# Designing a minibinder for a Marinimicrobia VOC domain protein

The target is a VOC (vicinal oxygen chelate) domain-containing protein from a Marinimicrobia bacterium, possibly just one domain of the full protein.

Target sequence: MKAPFRKSNHAAVLARDLTAARDFYETVMELELLDSSDEQLVFKTGDSFFYVVHDPDRTGTVLEFSVNDLDAAKDRLLNKGCRIIKWEGKGKDCYLQDPFGMIFNLWEENTEK

Starting minibinder, 65 residues: NLWEEKMKKLIPKLRKIIIRLYKEKGKEVPESILKEVEKEMIENPIPPSNAFKYYLRQVEKKLKQ

Predicted structure:
């Protein structure tokens, strides 16, 4: 029933200024830009995907973990000292902060056999 | 509708990325996988802002199998 949380090869940073962030990551760090919109940038680096997500109020790094059951994981984490940063629902950004300051996205992985 | 138009523009971008992900693993992507992803994007659309995150993860899961 319960499975271990699985660390993702997807990660994000939150940024207020996507234009400046694009310049930095694409030209200074030479990351490959896969897509650009008003809401986010998508970069590829090795086997990993790196997102820059627009946020007018918050900056910082967002790691990501996958779970088999998003709602169950949310309830368990809240009961164990995590707090909600942003919760847009399944298939969208579902950010928490753990008791030690780590911000992370939870992603429900499609477990169709 | 604007959402549908954005998804249509995303399909060819995702197709190229999927082909590349398979090639990086030394594989040729089956056309059936490409058609399956594209069909799902059309039949069960999600917000375009979430589409890269969702479909890339689905393809990565299939690639591990």
């Amino acid at each position: 029933m319960k499975a271990p949380f699985r660390k993702s090869n997807h990660a994000a940073v939150l940024a207020r200024d996507l234009t400046a962030a694009r310049d930095f990551y694409e030209t200074v760090m030479e990351l490959e830009l896969l897509d650009s919109s008003d809401e986010q940038l998508v970069f590829k680096t090795g086997d990993s995907f790196f997102y820059v997500v627009h946020d007018p109020d918050r900056t910082g790094t967002v790691l990501e973990f996958s779970v088999n059951d998003l709602d169950a994981a949310k309830d368990r984490l809240l009961n164990k000292g995590c707090r909600i940063i942003k919760w847009e629902g399944k298939g969208k950004d579902c950010y928490l902060q753990d008791p030690f300051g780590m911000i992370f996205n939870l992603w429900e992985e499609n477990t169709e056999k | 509708n604007l959402w549908e138009e954005k998804m249509k523009k995303l399909i060819p971008k995702l197709r190229k990325i999927i082909i590349r992900l398979y090639k990086e693993k030394g594989k040729e992507v089956p056309e059936s996988i490409l058609k399956e992803v594209e069909k799902e994007m059309i039949e069960n659309p999600i917000p375009p802002s979430n589409a890269f995150k969702y479909y890339l993860r689905q393809v990565e899961k299939k690639l591990k199998q």

The site lies mostly on the target's strands, where hydrophobic and aromatic residues (Leu34, Val42, Phe49, Tyr51, Trp107) sit among polar and charged ones (His10, Glu32, Asp35, Lys44, Glu64). Target loops add residues such as Gly91, Lys92 and Asp93.

All structures and outcomes here are computed predictions, not assay results. Each trial makes one or more swaps in the working design, which is the best binder so far.

## 1. R57Q+E60Y

The predicted interaction of the R57Q+E60Y variant loses strength against the starting design. In binder helix 3, Arg57 lies against target His10 and Trp107 and forms a salt bridge with Glu64. Binder Glu60 hydrogen-bonds to target Asn9 and His10 and touches Phe49. The swaps remove both charges, but the variant cannot be placed reliably, so its contacts are unknown.

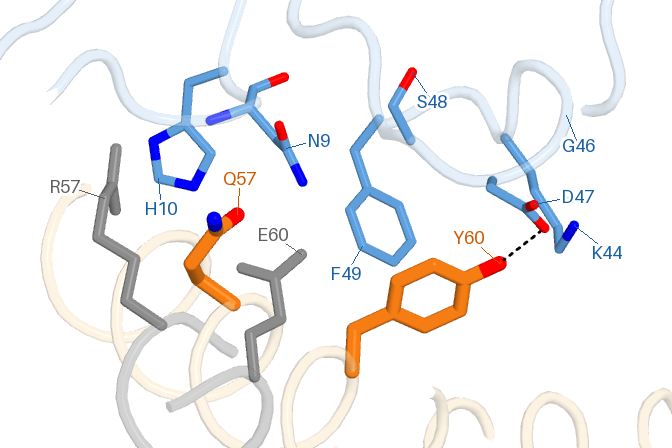
R57Q+E60Y, with old side chains in gray, new ones in orange and target residues, including Asn9, His10 and Phe49, in blue. Each close-up shows one of several predicted models, with close polar atoms joined by dashes; only those that persist from model to model count as bonds in the text.

## 2. F52L+Y54H

With F52L+Y54H, predicted binding deteriorates relative to the working design. In binder helix 3, Phe52 rests on target Asp35 and Val42, and Tyr54 on target Trp107. Smaller side chains may cover these surfaces less well, though there is no dependable model of the complex to check this against.

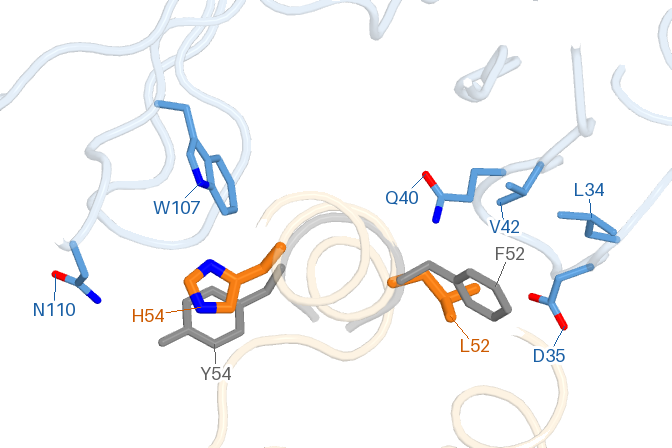
F52L+Y54H, with target Leu34, Asp35, Val42 and Trp107.

## 3. K53W+K61R

The K53W+K61R variant is expected to bind about as well as the working design, and is not kept. Binder Lys53 touches target Tyr51 and Trp107 and pairs with Asp93, whereas tryptophan meets target Ala12, Tyr51 and Glu64. Either residue at binder position 61 touches target Glu109. New packing, including binder Ile17 against target Phe49, may offset the lost salt bridge.

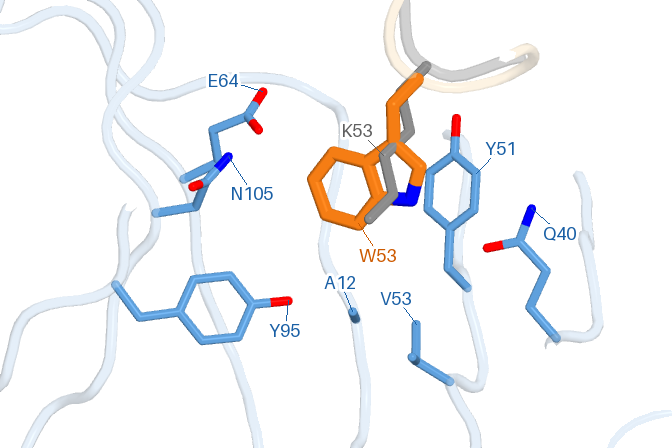
K53W, with target Ala12, Tyr51 and Glu64.

## 4. S49A

Modelled with the target, the S49A variant seems no different as a binder. Binder Ser49 hydrogen-bonds to target Gln40 through its backbone, so alanine can do the same. Alanine also touches target Glu39, while binder Lys61 leaves target Glu109. The starting design remains the working design.

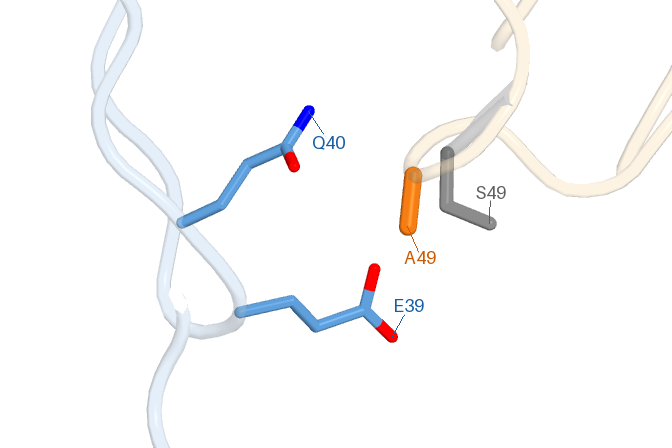
S49A, with target Glu39 and Gln40.

## 5. I17W+R57M

The computed interaction weakens with I17W+R57M. Ile17, in binder helix 1, sits against target Leu34, where tryptophan may be too bulky. Methionine cannot reproduce the salt bridge from binder Arg57 to target Glu64. The variant's placement is uncertain, and either swap could be responsible.

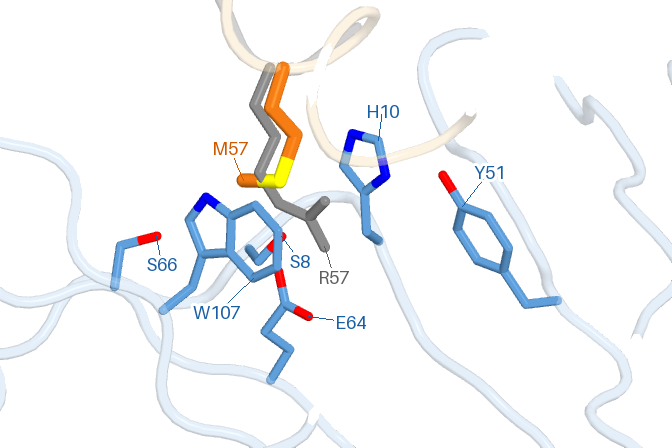
R57M, with target His10, Glu64 and Trp107.

## 6. L10K

With L10K, predicted binding improves. Leu10, in binder helix 1, has no consistent target contact, but lysine forms a salt bridge with target Asp35, a likely source of the gain. Elsewhere, binder Lys53 gains a hydrogen bond to target Gln40, and binder Tyr54 meets target Gly91. Target Glu109 exchanges its contact with binder Lys61 for a salt bridge with binder Lys64. L10K is carried forward.

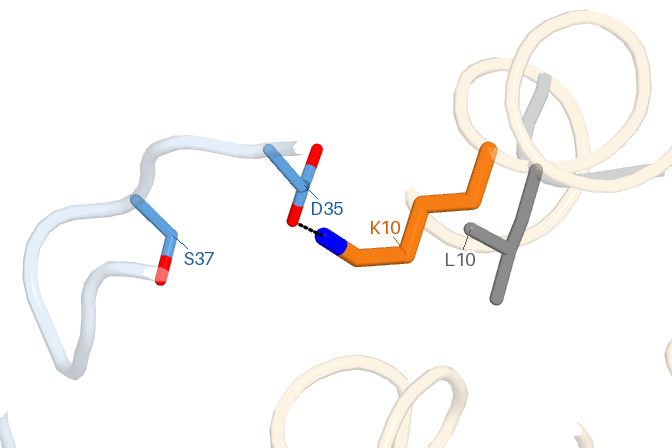
L10K, with target Asp35 and Ser37.

## 7. P45K+P48I

The P45K+P48I variant is expected to bind better than the working design. Neither proline, one in a binder loop and one at the start of helix 3, holds a steady target contact. The new Lys45 only grazes target Lys92, as Ile48 does target Ser37.

The binder shifts, however. Its Lys10 gains a hydrogen bond to the backbone of target Ser36, its Asn50 gains one to target Asp93, and its Leu21 reaches target Lys44. Binder Lys13 loses its salt bridge to target Asp35, and binder Arg20 moves off the like-charged target Lys44. Removing rigid prolines may let the binder settle more favorably. Both swaps are kept, their separate effects unknown.

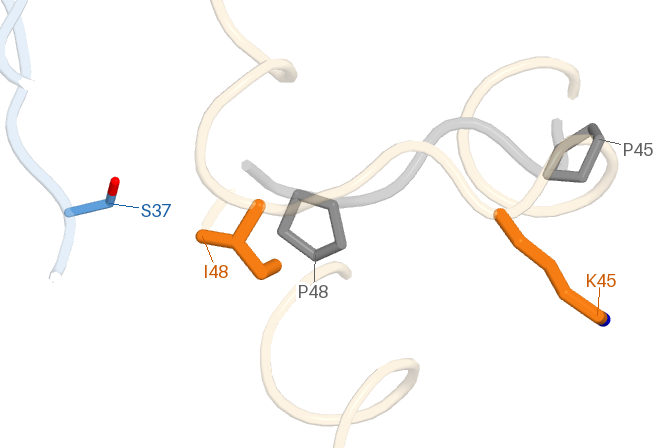
P45K+P48I, with target Ser37.

## 8. I17A

In the modelled complex, I17A seems to give a weaker binder. Binder Ile17 lies against target Leu34, whereas alanine makes no lasting contact. Binder Leu21 picks up target Leu34, apparently without making up the loss. This patch probably needs a hydrophobic side chain with more reach than a methyl group.

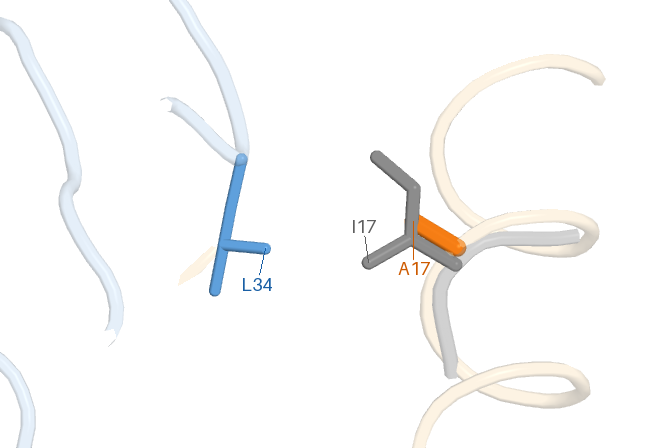
I17A, with target Leu34.

## 9. K10R+L21N

The predicted interaction of K10R+L21N loses strength against the working design. Binder Arg10 keeps the salt bridge with target Asp35 but lacks lysine's bond to the target Ser36 backbone. At binder position 21, leucine's packing against target Lys44 and Phe49 gives way to a hydrogen bond with that lysine. Either the missing backbone bond or the reduced hydrophobic cover could explain the decline.

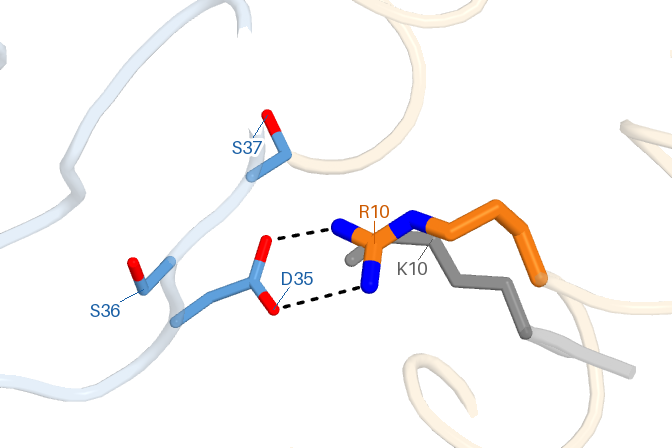
K10R, with target Asp35, Ser36 and Ser37.

## 10. K53A+Y54F

With K53A+Y54F, computed binding deteriorates. In the working design, Lys53 now lies along target His10, Tyr51 and Trp107 and pairs with Glu64; alanine retains only the Tyr51 contact. Binder Phe54 keeps tyrosine's contact with target Gly91 and adds Trp107, while binder Arg57 loses a hydrogen bond to target Ser66. Lysine's long chain and charged tip seem suited to aromatic rings beside an acid, though this trial alone cannot separate the swaps.

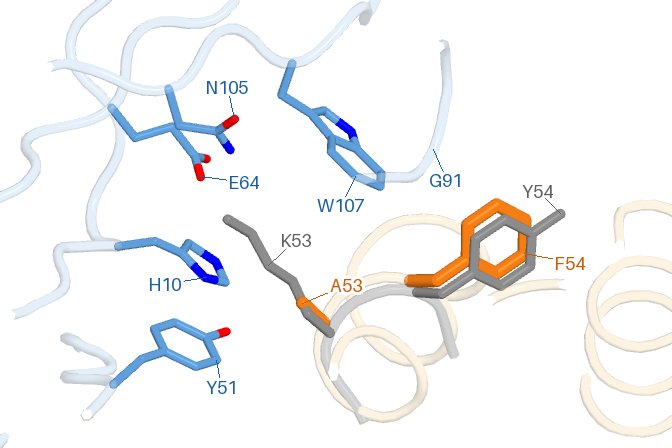
K53A+Y54F, with target His10, Tyr51, Glu64, Gly91 and Trp107.

## 11. Y54F

The Y54F variant is expected to bind about the same as the working design. Either ring rests on target Gly91, so the hydroxyl appears dispensable. This points to K53A as the cause of the loss in trial 10. The working design keeps Tyr54.

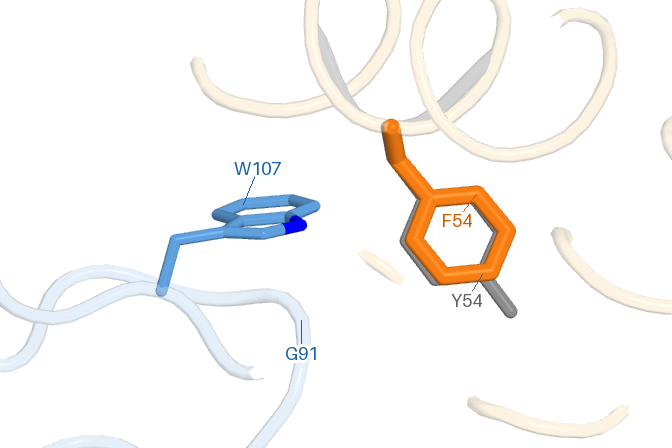
Y54F, with target Gly91 and Trp107.

## 12. E5S+R57H

Modelled with the target, E5S+R57H appears to be a weaker binder. Position 5, in binder helix 1, has no stable target contact before or after. Binder His57 retains arginine's contacts with target His10 and Trp107, but loses the salt bridge to Glu64 and the hydrogen bond to Ser66. Histidine is shorter and mostly uncharged, which plausibly accounts for the decline.

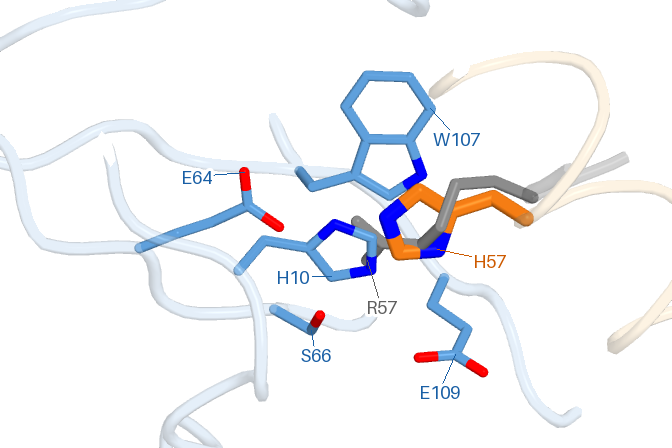
R57H, with target His10, Glu64, Ser66 and Trp107.

## 13. S49A+F52Y

The predicted interaction of S49A+F52Y is far weaker than that of the working design. The contacts do not explain why: binder Ala49 keeps the backbone bond to target Gln40, and binder Tyr52, like phenylalanine, sits on target Leu34, Val42 and Phe49. S49A was neutral in the starting design, so suspicion falls on F52Y. Burying a hydroxyl in this hydrophobic patch may be costly.

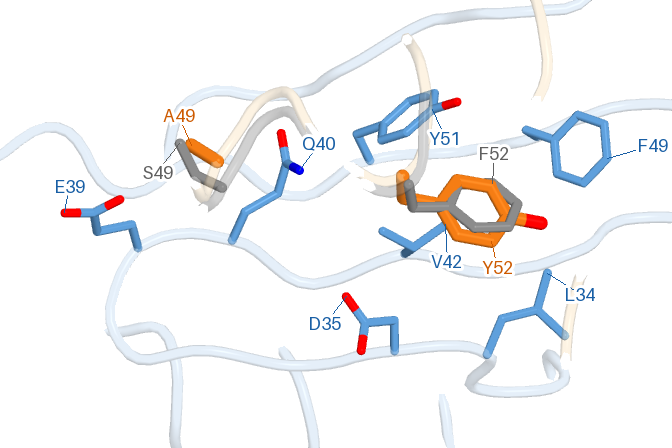
S49A+F52Y, with target Leu34, Gln40, Val42 and Phe49.

## 14. I46V+R57L

With I46V+R57L, predicted binding declines. Binder Leu57 touches target Trp107 but gives up arginine's links to target His10, Glu64 and Ser66. In the binder loop, Val46 loses isoleucine's glancing contact with target Gly91 and Lys92, and binder Tyr54 also leaves Gly91. The missing polar bonds are the likelier cause, although neither swap is tested alone.

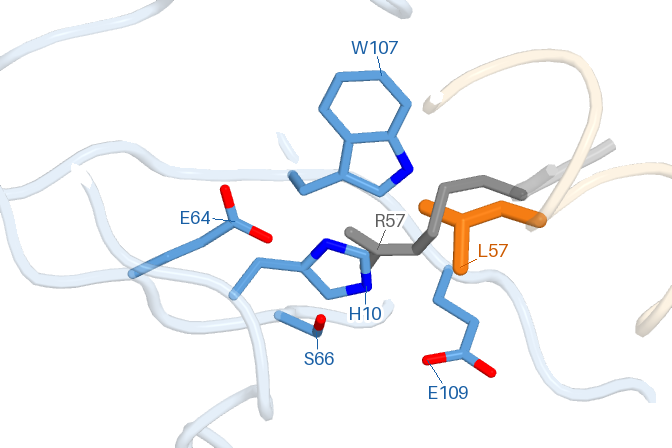
R57L, with target His10, Glu64, Ser66 and Trp107.

## 15. I17L+L56F

The I17L+L56F variant is expected to bind much like the working design, and is not adopted. Binder position 17 still meets target Leu34, and position 56 still meets target Phe49. Binder Ser49 gains packing with target Gln40, while binder Leu21 leaves target Phe49. Both swapped positions seem to accept another sizeable hydrophobic residue, unless opposing effects cancel.

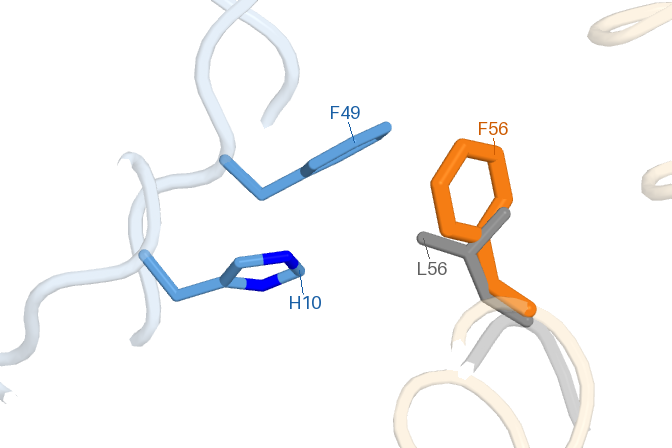
L56F, with target His10 and Phe49.

## 16. L56F+R57Q

In the modelled complex, L56F+R57Q looks like a much weaker binder. Binder Phe56 stays on target Phe49. Binder Gln57 touches and hydrogen-bonds to target His10 and Trp107, but lacks arginine's bonds to Glu64 and Ser66. The salt bridge from binder Lys64 to target Glu109 also goes. Since L56F was tolerated alongside I17L, losing the arginine is the more plausible cause.

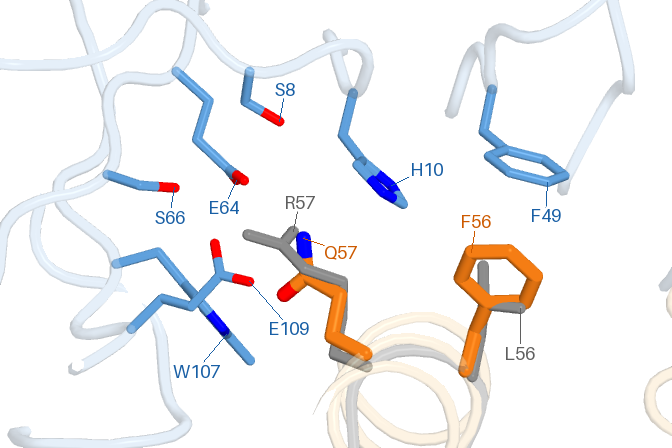
L56F+R57Q, with target His10, Phe49, Glu64 and Trp107.

## 17. K10T+N50Y

The computed interaction loses a great deal of strength with K10T+N50Y. Binder Tyr50 keeps asparagine's hydrogen bond to target Asp93 and adds contacts with target Glu88, Lys92 and the Asp93 backbone. Binder Thr10, however, loses lysine's hold on target Asp35 and Ser36, although binder Lys13 takes up Asp35.

Binder Glu24 also nears the like-charged target Glu32, and binder Tyr54 and Lys64 part from target Gly91 and Glu109, respectively. These changes may outweigh the new loop contacts, or the tyrosine itself may disturb the fit.

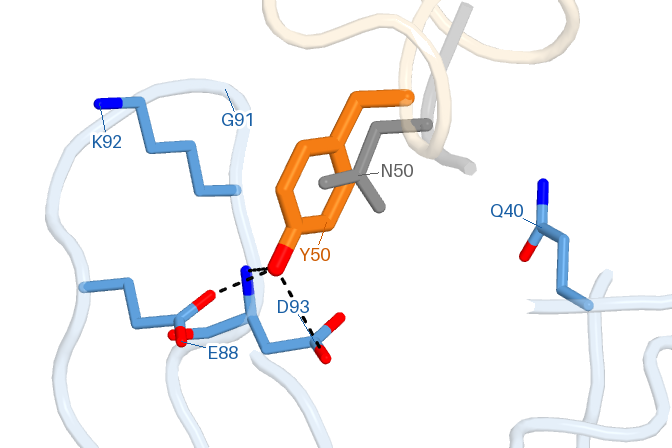
N50Y, with target Glu88, Lys92 and Asp93.

## 18. S49G+Q58G

With S49G+Q58G, predicted binding improves. Binder Gly49 loses serine's backbone bond to target Gln40 and only brushes target Ser37, Glu39 and Gln40. Binder position 58 makes no steady target contact either way, while binder Leu14 newly meets target Asp35. The contacts offer little explanation, and glycine usually destabilizes helices, though a small adjustment of helix 3 is possible. Both swaps join the working design.

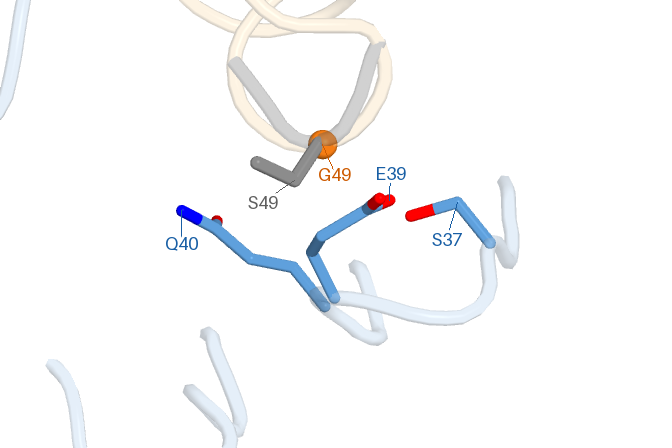
S49G, with target Ser37, Glu39 and Gln40.

## 19. R57T+Q65K

The R57T+Q65K variant is expected to bind far worse than the working design. Binder Thr57 scarcely reaches target His10 and Trp107 and loses arginine's bonds to Glu64 and Ser66. At the binder's C-terminus, Lys65 loses only glutamine's faint contact with target Lys113. The short, neutral side chain at position 57 probably accounts for most of the drop.

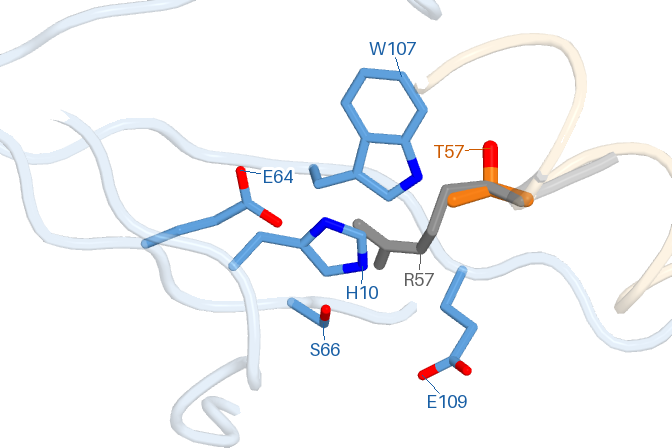
R57T, with target His10, Glu64, Ser66 and Trp107.

## Final design

The best design is the one from trial 18, carrying L10K+P45K+P48I+S49G+Q58G. It is predicted to bind far better than the starting design, and its interface is modelled with confidence.

Final sequence: NLWEEKMKKKIPKLRKIIIRLYKEKGKEVPESILKEVEKEMIENKIPIGNAFKYYLRGVEKKLKQ

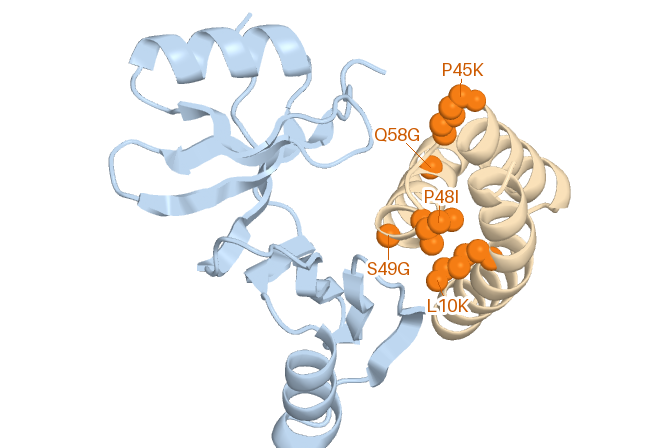
The whole final complex, with the target in pale blue, the binder in pale orange and side chains that differ from the start as orange spheres.

## What this target wants from a binder

The predictions favor long, positive side chains facing the target's acids. Binder Lys53 and Arg57 both pair with target Glu64 while lying against His10 and Trp107, and binder Lys10 holds target Asp35 and the Ser36 backbone. Further polar links join binder Arg20, Asn50 and Lys64 to target Glu32, Asp93 and Glu109, respectively, though none is tested alone.

Over target Leu34, Val42 and Phe49, the predictions favor sizeable hydrophobic residues: binder Ile17, Leu21, Phe52 and Leu56. Replacing binder prolines 45 and 48 with lysine and isoleucine helps, as does placing glycine at both 49 and 58, for less clear reasons. Y54F, I17L+L56F and, in the starting design, K53W+K61R are tolerated without gain.

The predictions argue against alanine at binder positions 17 and 53. On evidence from paired swaps, they also disfavor tyrosine or leucine at 52, asparagine at 21 and threonine at 10. Most consistently, they favor keeping binder Arg57: every variant that replaces it, always alongside another swap, is predicted to bind worse.